Substitutions in a minibinder directed at a HAD family hydrolase

A helical tyrosine, flanked by an arginine and a leucine, was the most distinctive residue of the site studied on this HAD family hydrolase from the Terrabacteria group. The binder was a helical minibinder of 84 residues. All structures and binding effects described here were predicted by computation, and none was measured in the laboratory.

Target sequence: MIKGIIFDMDGTILNTIDDVVASVNYAMRYFNLPEKTVQEVKDGIGRGAINLIEDVVPRGTSEADIYKIYEVYQTYYDQHTNDFTAPYEGILDLLKTLKNNGYKLAVVSNKYRYLVEALNHDIFKDYFDISMGEMDGVPIKPAPDMIHIALKEMNLSKDEVIFIGDSDVDMMTATNANIKSIGVTWGYRSKEVLIKHKADYIIDQPKDIIKIINEVNAHGND

Starting binder sequence: MFIEELKELIRELREFYGDRDKEQKYVIYMLEDRFSAMAKFIGKDFGSISAEELIDFLEDLYIRNPNLTIPEVFDRLEEFVESR

Modelled complex:
């Protein structure tokens, strides 16, 4: 019986692409480097800020220079997390319905925890019982470690939760944690990527999450 | 990475994050993540201070002094670094 729902943030509950692209390209301009397209930035989102910057800098950039670019990017982004960032259509209604129906709600993101907590407070009015982002000493997704922490904090077993994400990283996380997954098509990766990485369910609209939970719970009615 | 480069980073971060509108924990967690990132790219030691020592200091500061203002957090961090 599903009792808890774990969401990725970027590309799943929040459309963050315009703010991230602006911040990447601010850093590129600062260092006189080629700007990146929206698609190039999308391809790098979901694996944490350090990996995003490593992906967008020219090949052969020294580690010291990558660090400098990362610092400019992250400092700018931290001041601009909410310029264009907003929930996808239907997400707020979904979260309200799930909360009213007594589900425990969590965010598990490779975004830094101070940002995840601030965005949850500012945009979602703390609807999430647990907000977890990247923190020192805990491996990021696709490692299952953050899911294990979330399960313990929710006091739920792996069979009582479903993980919802938009990326290969999310689908691999669900596999590594041995939990069910829903891949969403409105985020940063294609449907083909979700299929390739073995999403248990794939949906086009947030409201379809409720249908899937009801289906899973009907089977587990025994 | 050398102690003077660390001091310059801290001064730059203070310029951008010294806003009193944020909670102490936001700034503490941000600083921990920045020192962790710095350690990944250029090494875990900044001369007489390691990234681990900086993170431990910040965690202890937050636990023992949960009501410091953001300028006071930076004052304490700068004092700690200068003492080394």

That tyrosine, target Y114, met Y26, Y29, M30 and D33 on the binder's second helix. Further along this helix, R34 reached target Y70, E71, Q74, T75 and D78, while F41 lay against target I50, E54, E63, I66 and Y67. Each design was made from, and compared with, the best so far, called the working design. All substitutions were in the binder.

Design 1. Predicted affinity with R to S at position 20 and K to R at position 40 was improved. Loop position 20 made no stable contact either way. R40, on the second helix, kept the lysine's packing on target I50 and its salt bridge to E54, and added a bridge to E63. The broad guanidinium group may have suited this acidic patch, although neither substitution was tested alone. Both entered the working design.

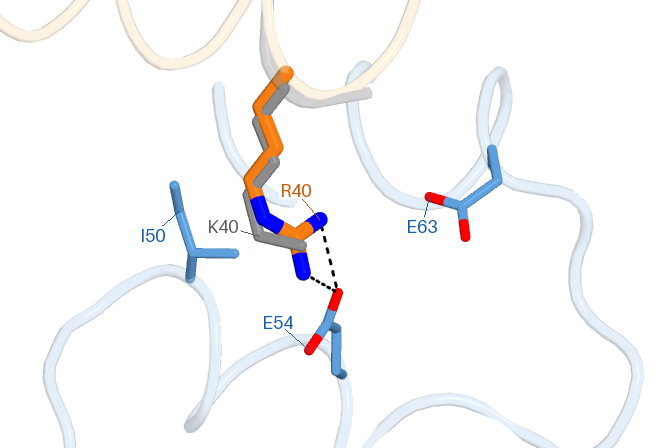
K to R at position 40, with the old side chain in gray, the new one in orange, and target I50, E54 and E63 in blue. In every panel, a dashed line is a polar contact in that particular model; only those that persist from model to model count as bonds in the text.

Design 2. For the variant with F to N at position 41 and I to R at position 55, modelled binding was far worse. F41 had covered target I50, E63, I66 and Y67, whereas the small, polar asparagine reached only Y67. R55, on the third helix, formed a salt bridge with target D136, which apparently could not offset the lost hydrophobic packing. Neither substitution was kept.

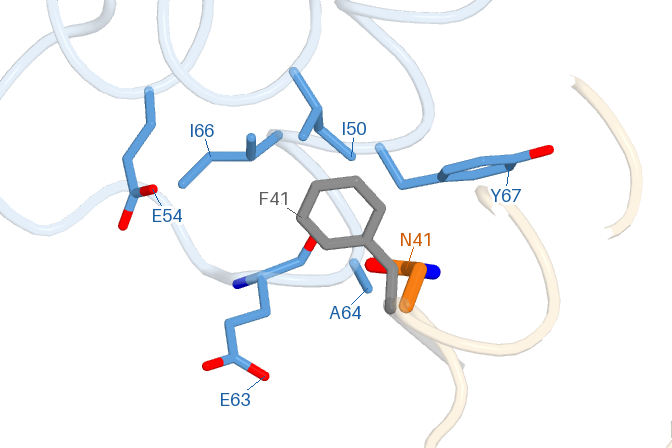
F to N at position 41, with target I50, E54, E63, I66 and Y67.

Design 3. After L to K at position 9 and I to R at position 55, the binder was predicted to bind about as before. K9, on the first helix, added a salt bridge to the leucine's packing on target E71, and R55 again paired with D136. The working design was unchanged, but this tolerance of R55 implicated N41 in the preceding loss.

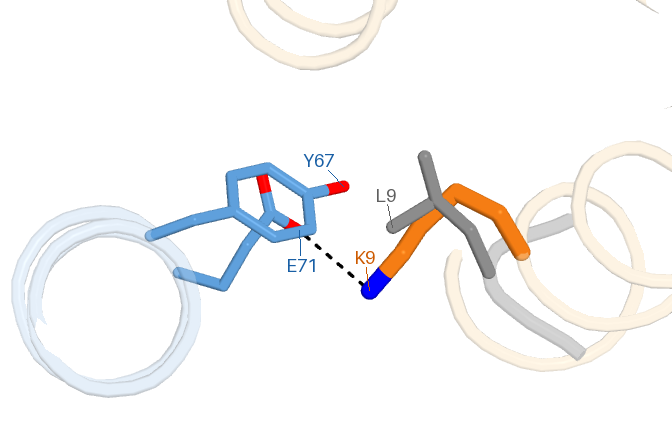
L to K at position 9, with target Y67 and E71.

Design 4. Predicted affinity with L to Y at position 9, D to F at position 33 and R to S at position 34 was severely compromised. The variant could not be placed reliably on the target, so its contacts were unknown. Serine was presumably too short to replace R34's salt bridges to target E71 and D78, and phenylalanine may have crowded Y112 and Y114. All three substitutions were discarded.

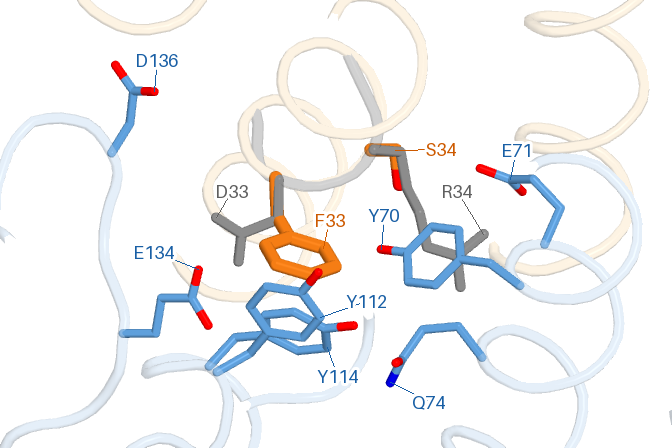
D to F at position 33 and R to S at position 34, overlaid on the earlier pose, with target Y70, E71, Q74, Y112 and Y114.

Design 5. For the variant with L to F at position 13 and M to A at position 38, computed binding was essentially no different. Position 13 remained at the margin of the interface. A38 still packed against target Y67, suggesting that methionine's length was dispensable. The working design stood.

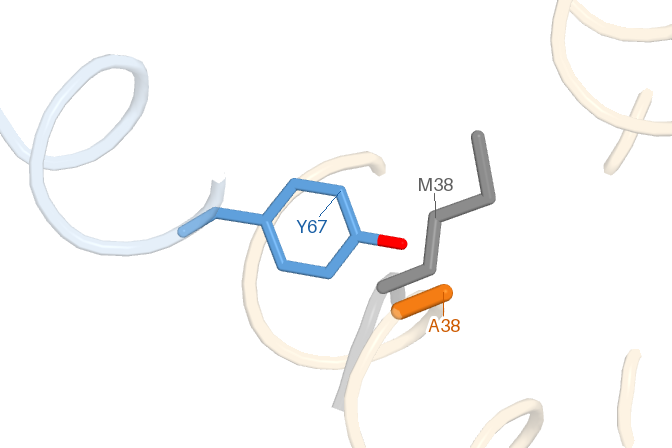
M to A at position 38, with target Y67.

Design 6. After K to N at position 22, S to T at position 36 and I to A at position 55, the binder was expected to bind more loosely. S36 had hydrogen-bonded to target D136, but threonine only grazed it, perhaps because its methyl group altered the hydroxyl's orientation. N22 lost faint contacts with target A118 and D122, and position 55 stayed marginal. None was retained.

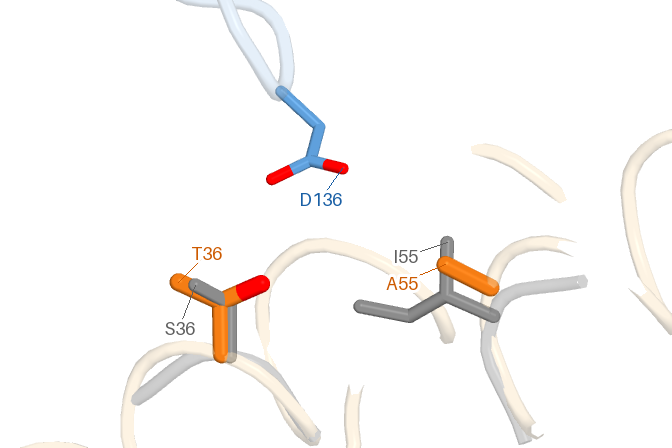
S to T at position 36 and I to A at position 55, with target D136.

Design 7. Predicted affinity with L to F at position 9, M to Y at position 30 and D to T at position 33 fell sharply. Y30 still met target Y114, and T33 both Y112 and Y114, but F9 only brushed Y67 and E71. Elsewhere, binder Y17 lost its hydrogen bond and packing with target D78, and R34 left target Y70. The added bulk may have displaced these neighbours. The design was set aside.

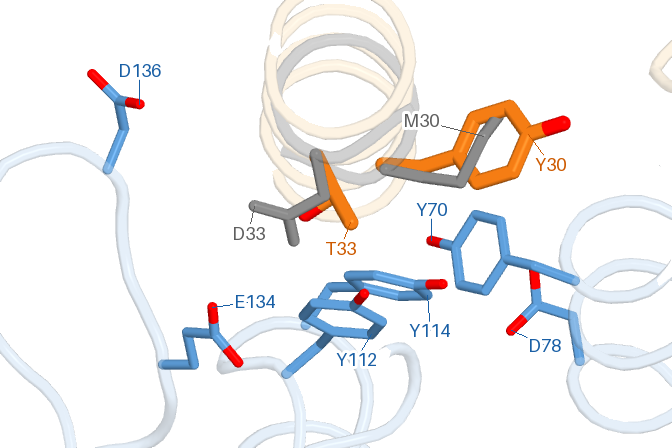
D to T at position 33 and M to Y at position 30, with target Y70, D78, Y112 and Y114.

Design 8. For the variant with A to M at position 37, M to Y at position 38 and F to A at position 41, modelled binding was much worse. No dependable pose emerged. The substitutions enlarged the side chains facing target Y70 and Y67 while removing the ring that had covered I50 and I66, so both crowding and lost packing were plausible causes. None was adopted.

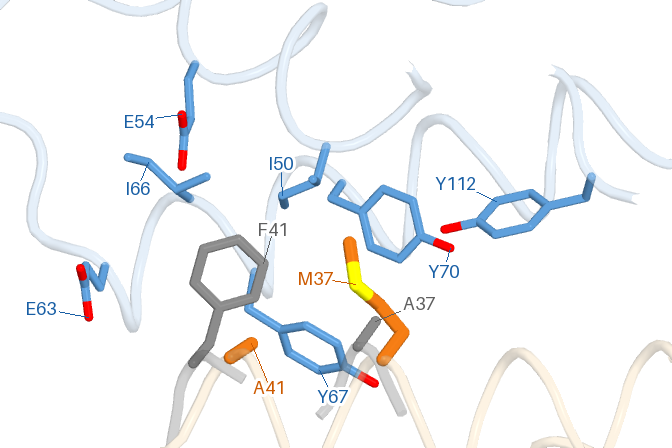
F to A at position 41 and A to M at position 37, with target I50, I66, Y67 and Y70.

Design 9. After K to Y at position 22, K to E at position 25 and A to V at position 37, the binder was predicted to bind far more loosely. K25's salt bridge to target E117 gave way to a likely repulsion between glutamates. V37 touched target Y67 as well as Y70, possibly wedging the helix outward, while Y22 merely skimmed D78 and Q79. The effects could not be separated, and the design was dropped.

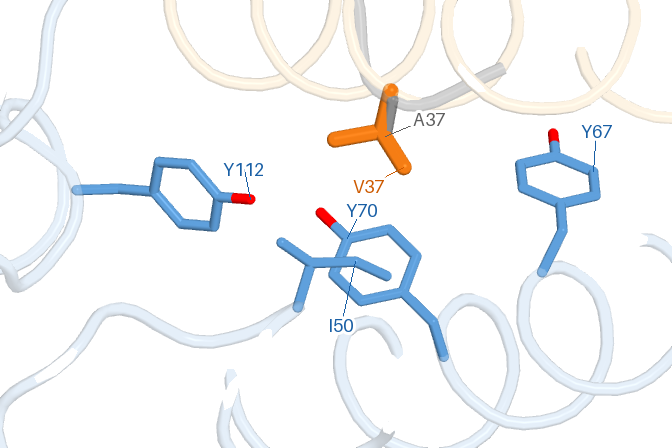
A to V at position 37, with target I50, Y67, Y70 and Y112.

Design 10. Predicted affinity with Y to R at position 17, Y to D at position 29 and F to W at position 41 was greatly reduced. The complex could not be modelled with confidence. Y17 had hydrogen-bonded to target D78, Y29 had rested on R113 and Y114, and F41 had occupied the patch around I66, so disruption at any of these places could have been responsible. The working design was retained.

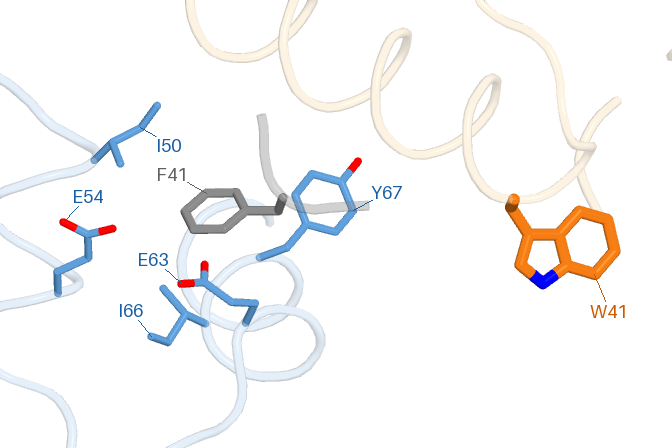
F to W at position 41, overlaid on the earlier pose, with target I50, E54, E63, I66 and Y67.

Design 11. For the variant with M to S at position 1, D to S at position 33 and A to H at position 51, computed binding was better. Position 1 made no lasting contact. S33 kept the packing on target Y112 and Y114 while shedding a negative charge. On the third helix, H51 made a hydrogen bond to target D136 that alanine could not, and I55 settled against the same residue. These changes may have outweighed the loss of R34's salt bridges to target E71 and D78. All three substitutions joined the working design.

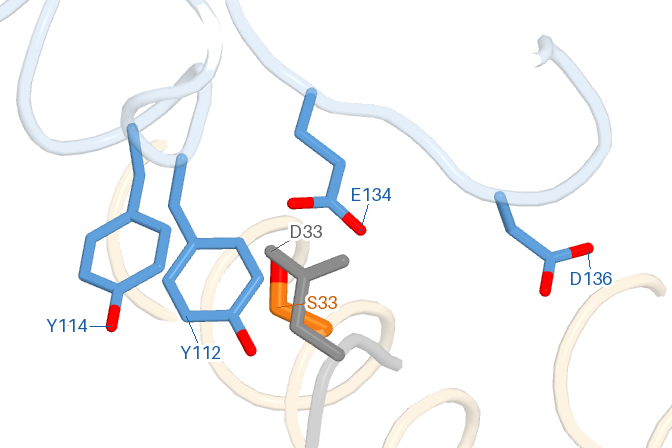
D to S at position 33, with target Y112, Y114, E134 and D136.

Design 12. After F to Q at position 16, M to V at position 30 and S to Y at position 36, the binder was expected to bind more weakly. Q16 gave up phenylalanine's packing on target T75, while V30 still met Y114. Y36 lay on target I50 and abandoned the hydrogen bond to D136. As in design 6, losing that bond accompanied a decline, though its share was uncertain. The design was not pursued.

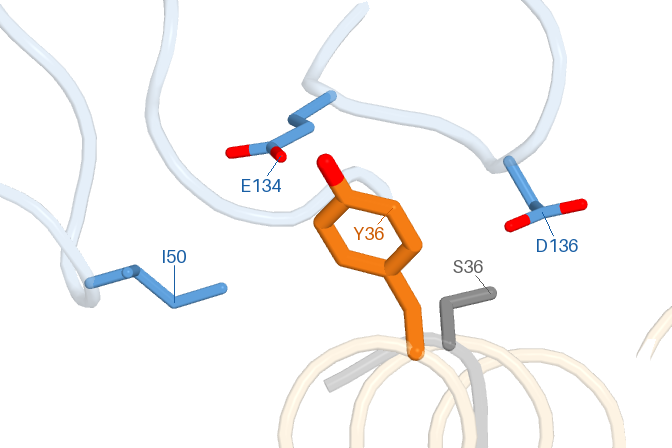
S to Y at position 36, with target I50, E134 and D136.

Design 13. Predicted affinity with E to A at position 32, R to Y at position 34 and F to W at position 41 was heavily compromised. A32 lost the salt bridge to target R113. Y34 left target Y70 but hydrogen-bonded to D78 and the backbone of Q74 and T75, and W41 spread onto E54 and Y70. These added contacts did not explain the decline, although the larger rings may have fitted poorly. Nothing was carried forward.

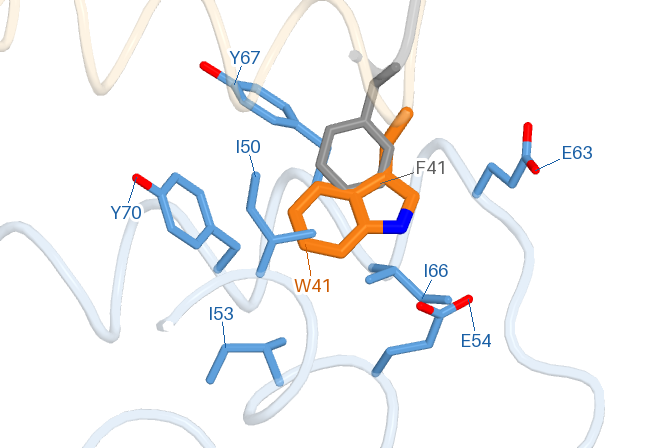
F to W at position 41, with target I50, E54, E63, I66, Y67 and Y70.

Design 14. For the variant with F to I at position 16, M to F at position 38 and E to K at position 59, modelled binding was about the same. I16 and F38 preserved the packing on target T75 and Y67, respectively. Both E59 and E32 had bridged to target R113, and both bridges were lost. R34 regained its bridges to target E71 and D78, perhaps in compensation. The working design stayed in place.

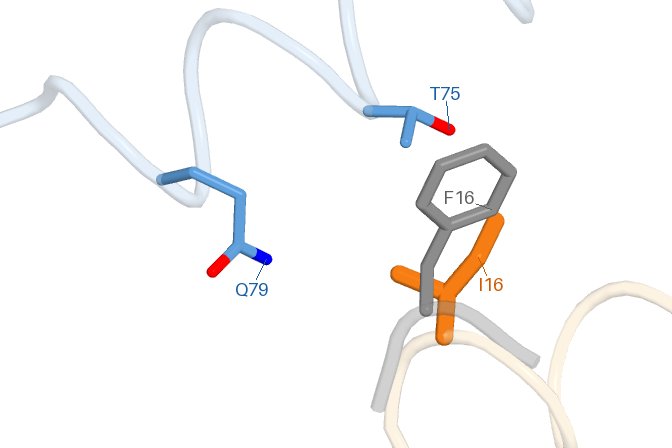
F to I at position 16, with target T75 and Q79.

Design 15. After D to G at position 19 and Y to D at position 29, the binder was expected to bind much as before. Loop position 19 had no stable contact. D29 still touched target Y114 and bridged to R113, a gain perhaps cancelled by its proximity to E117. Neither substitution was kept, but the result suggested that R17 or W41 had been the greater liability in design 10.

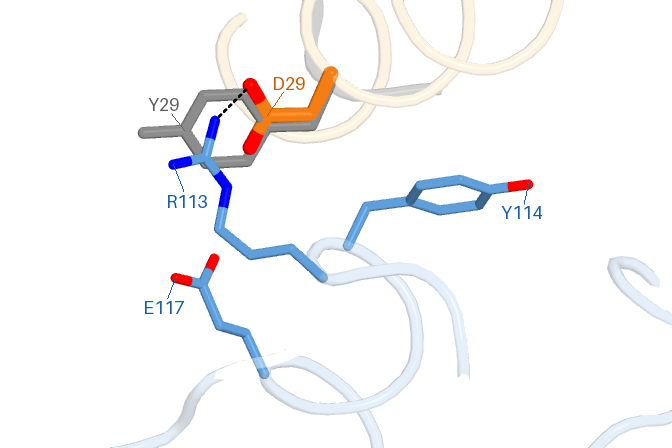
Y to D at position 29, with target R113, Y114 and E117.

Design 16. Predicted affinity with Y to F at position 26, E to Q at position 32 and F to L at position 41 was practically unaltered. F26 kept target Y114 and A118 and reached L115, while Q32 replaced the salt bridge to R113 with a hydrogen bond. L41 lost target E63 but held I50, I66 and Y67, suggesting that hydrophobic fit mattered more than aromaticity. The working design was not replaced.

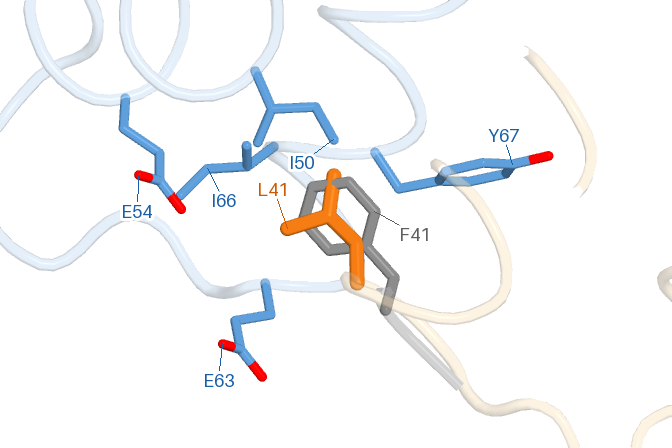
F to L at position 41, with target I50, E54, E63, I66 and Y67.

Design 17. For the variant with L to N at position 9, K to R at position 25 and R to N at position 34, computed binding was worse. Position 9 remained peripheral, and R25 preserved the salt bridge to target E117. The shorter N34 lost arginine's packing on target Y70 and Q74 and its hydrogen bond to T75, making it the likeliest cause. The substitutions were discarded.

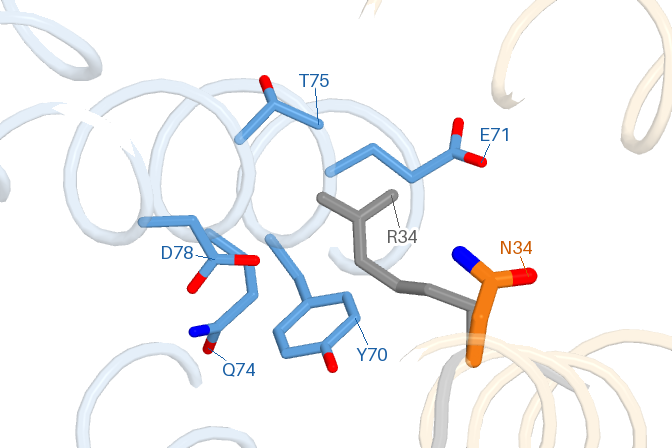
R to N at position 34, with target Y70, E71, Q74, T75 and D78.

The best design overall was design 11, which carried S1, S20, S33, R40 and H51. It had a confidently modelled interface and was predicted to bind far better than the starting binder.

Final binder sequence: SFIEELKELIRELREFYGDSDKEQKYVIYMLESRFSAMARFIGKDFGSISHEELIDFLEDLYIRNPNLTIPEVFDRLEEFVESR

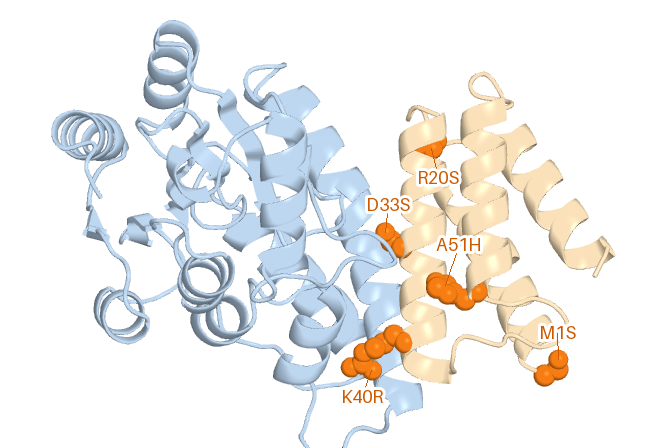
The final complex, with the target in pale blue, the binder in pale orange, and side chains that differ from the start as orange spheres.

Although substitutions were always tested in combination, the predictions favored a recognizable interface. Binder position 41 suited phenylalanine or leucine against target I50, I66 and Y67. Position 34 suited arginine, which spanned target Y70, Q74 and T75, and every design that replaced it declined. An aromatic residue at 26, methionine at 30 and serine at 33 accompanied good packing on target Y114, with a hydrophobic residue at 16 on T75 and tyrosine at 17 on D78. The favored polar partners were binder R40 beside target E54, a positive residue at 25 facing E117, and binder S36 and H51 at target D136. Positions 29 and 38 were more permissive. The predictions argued against asparagine, alanine or tryptophan at 41, larger side chains at 36 and 37, and glutamate at 25, and additional salt bridges did not by themselves ensure tighter modelled binding.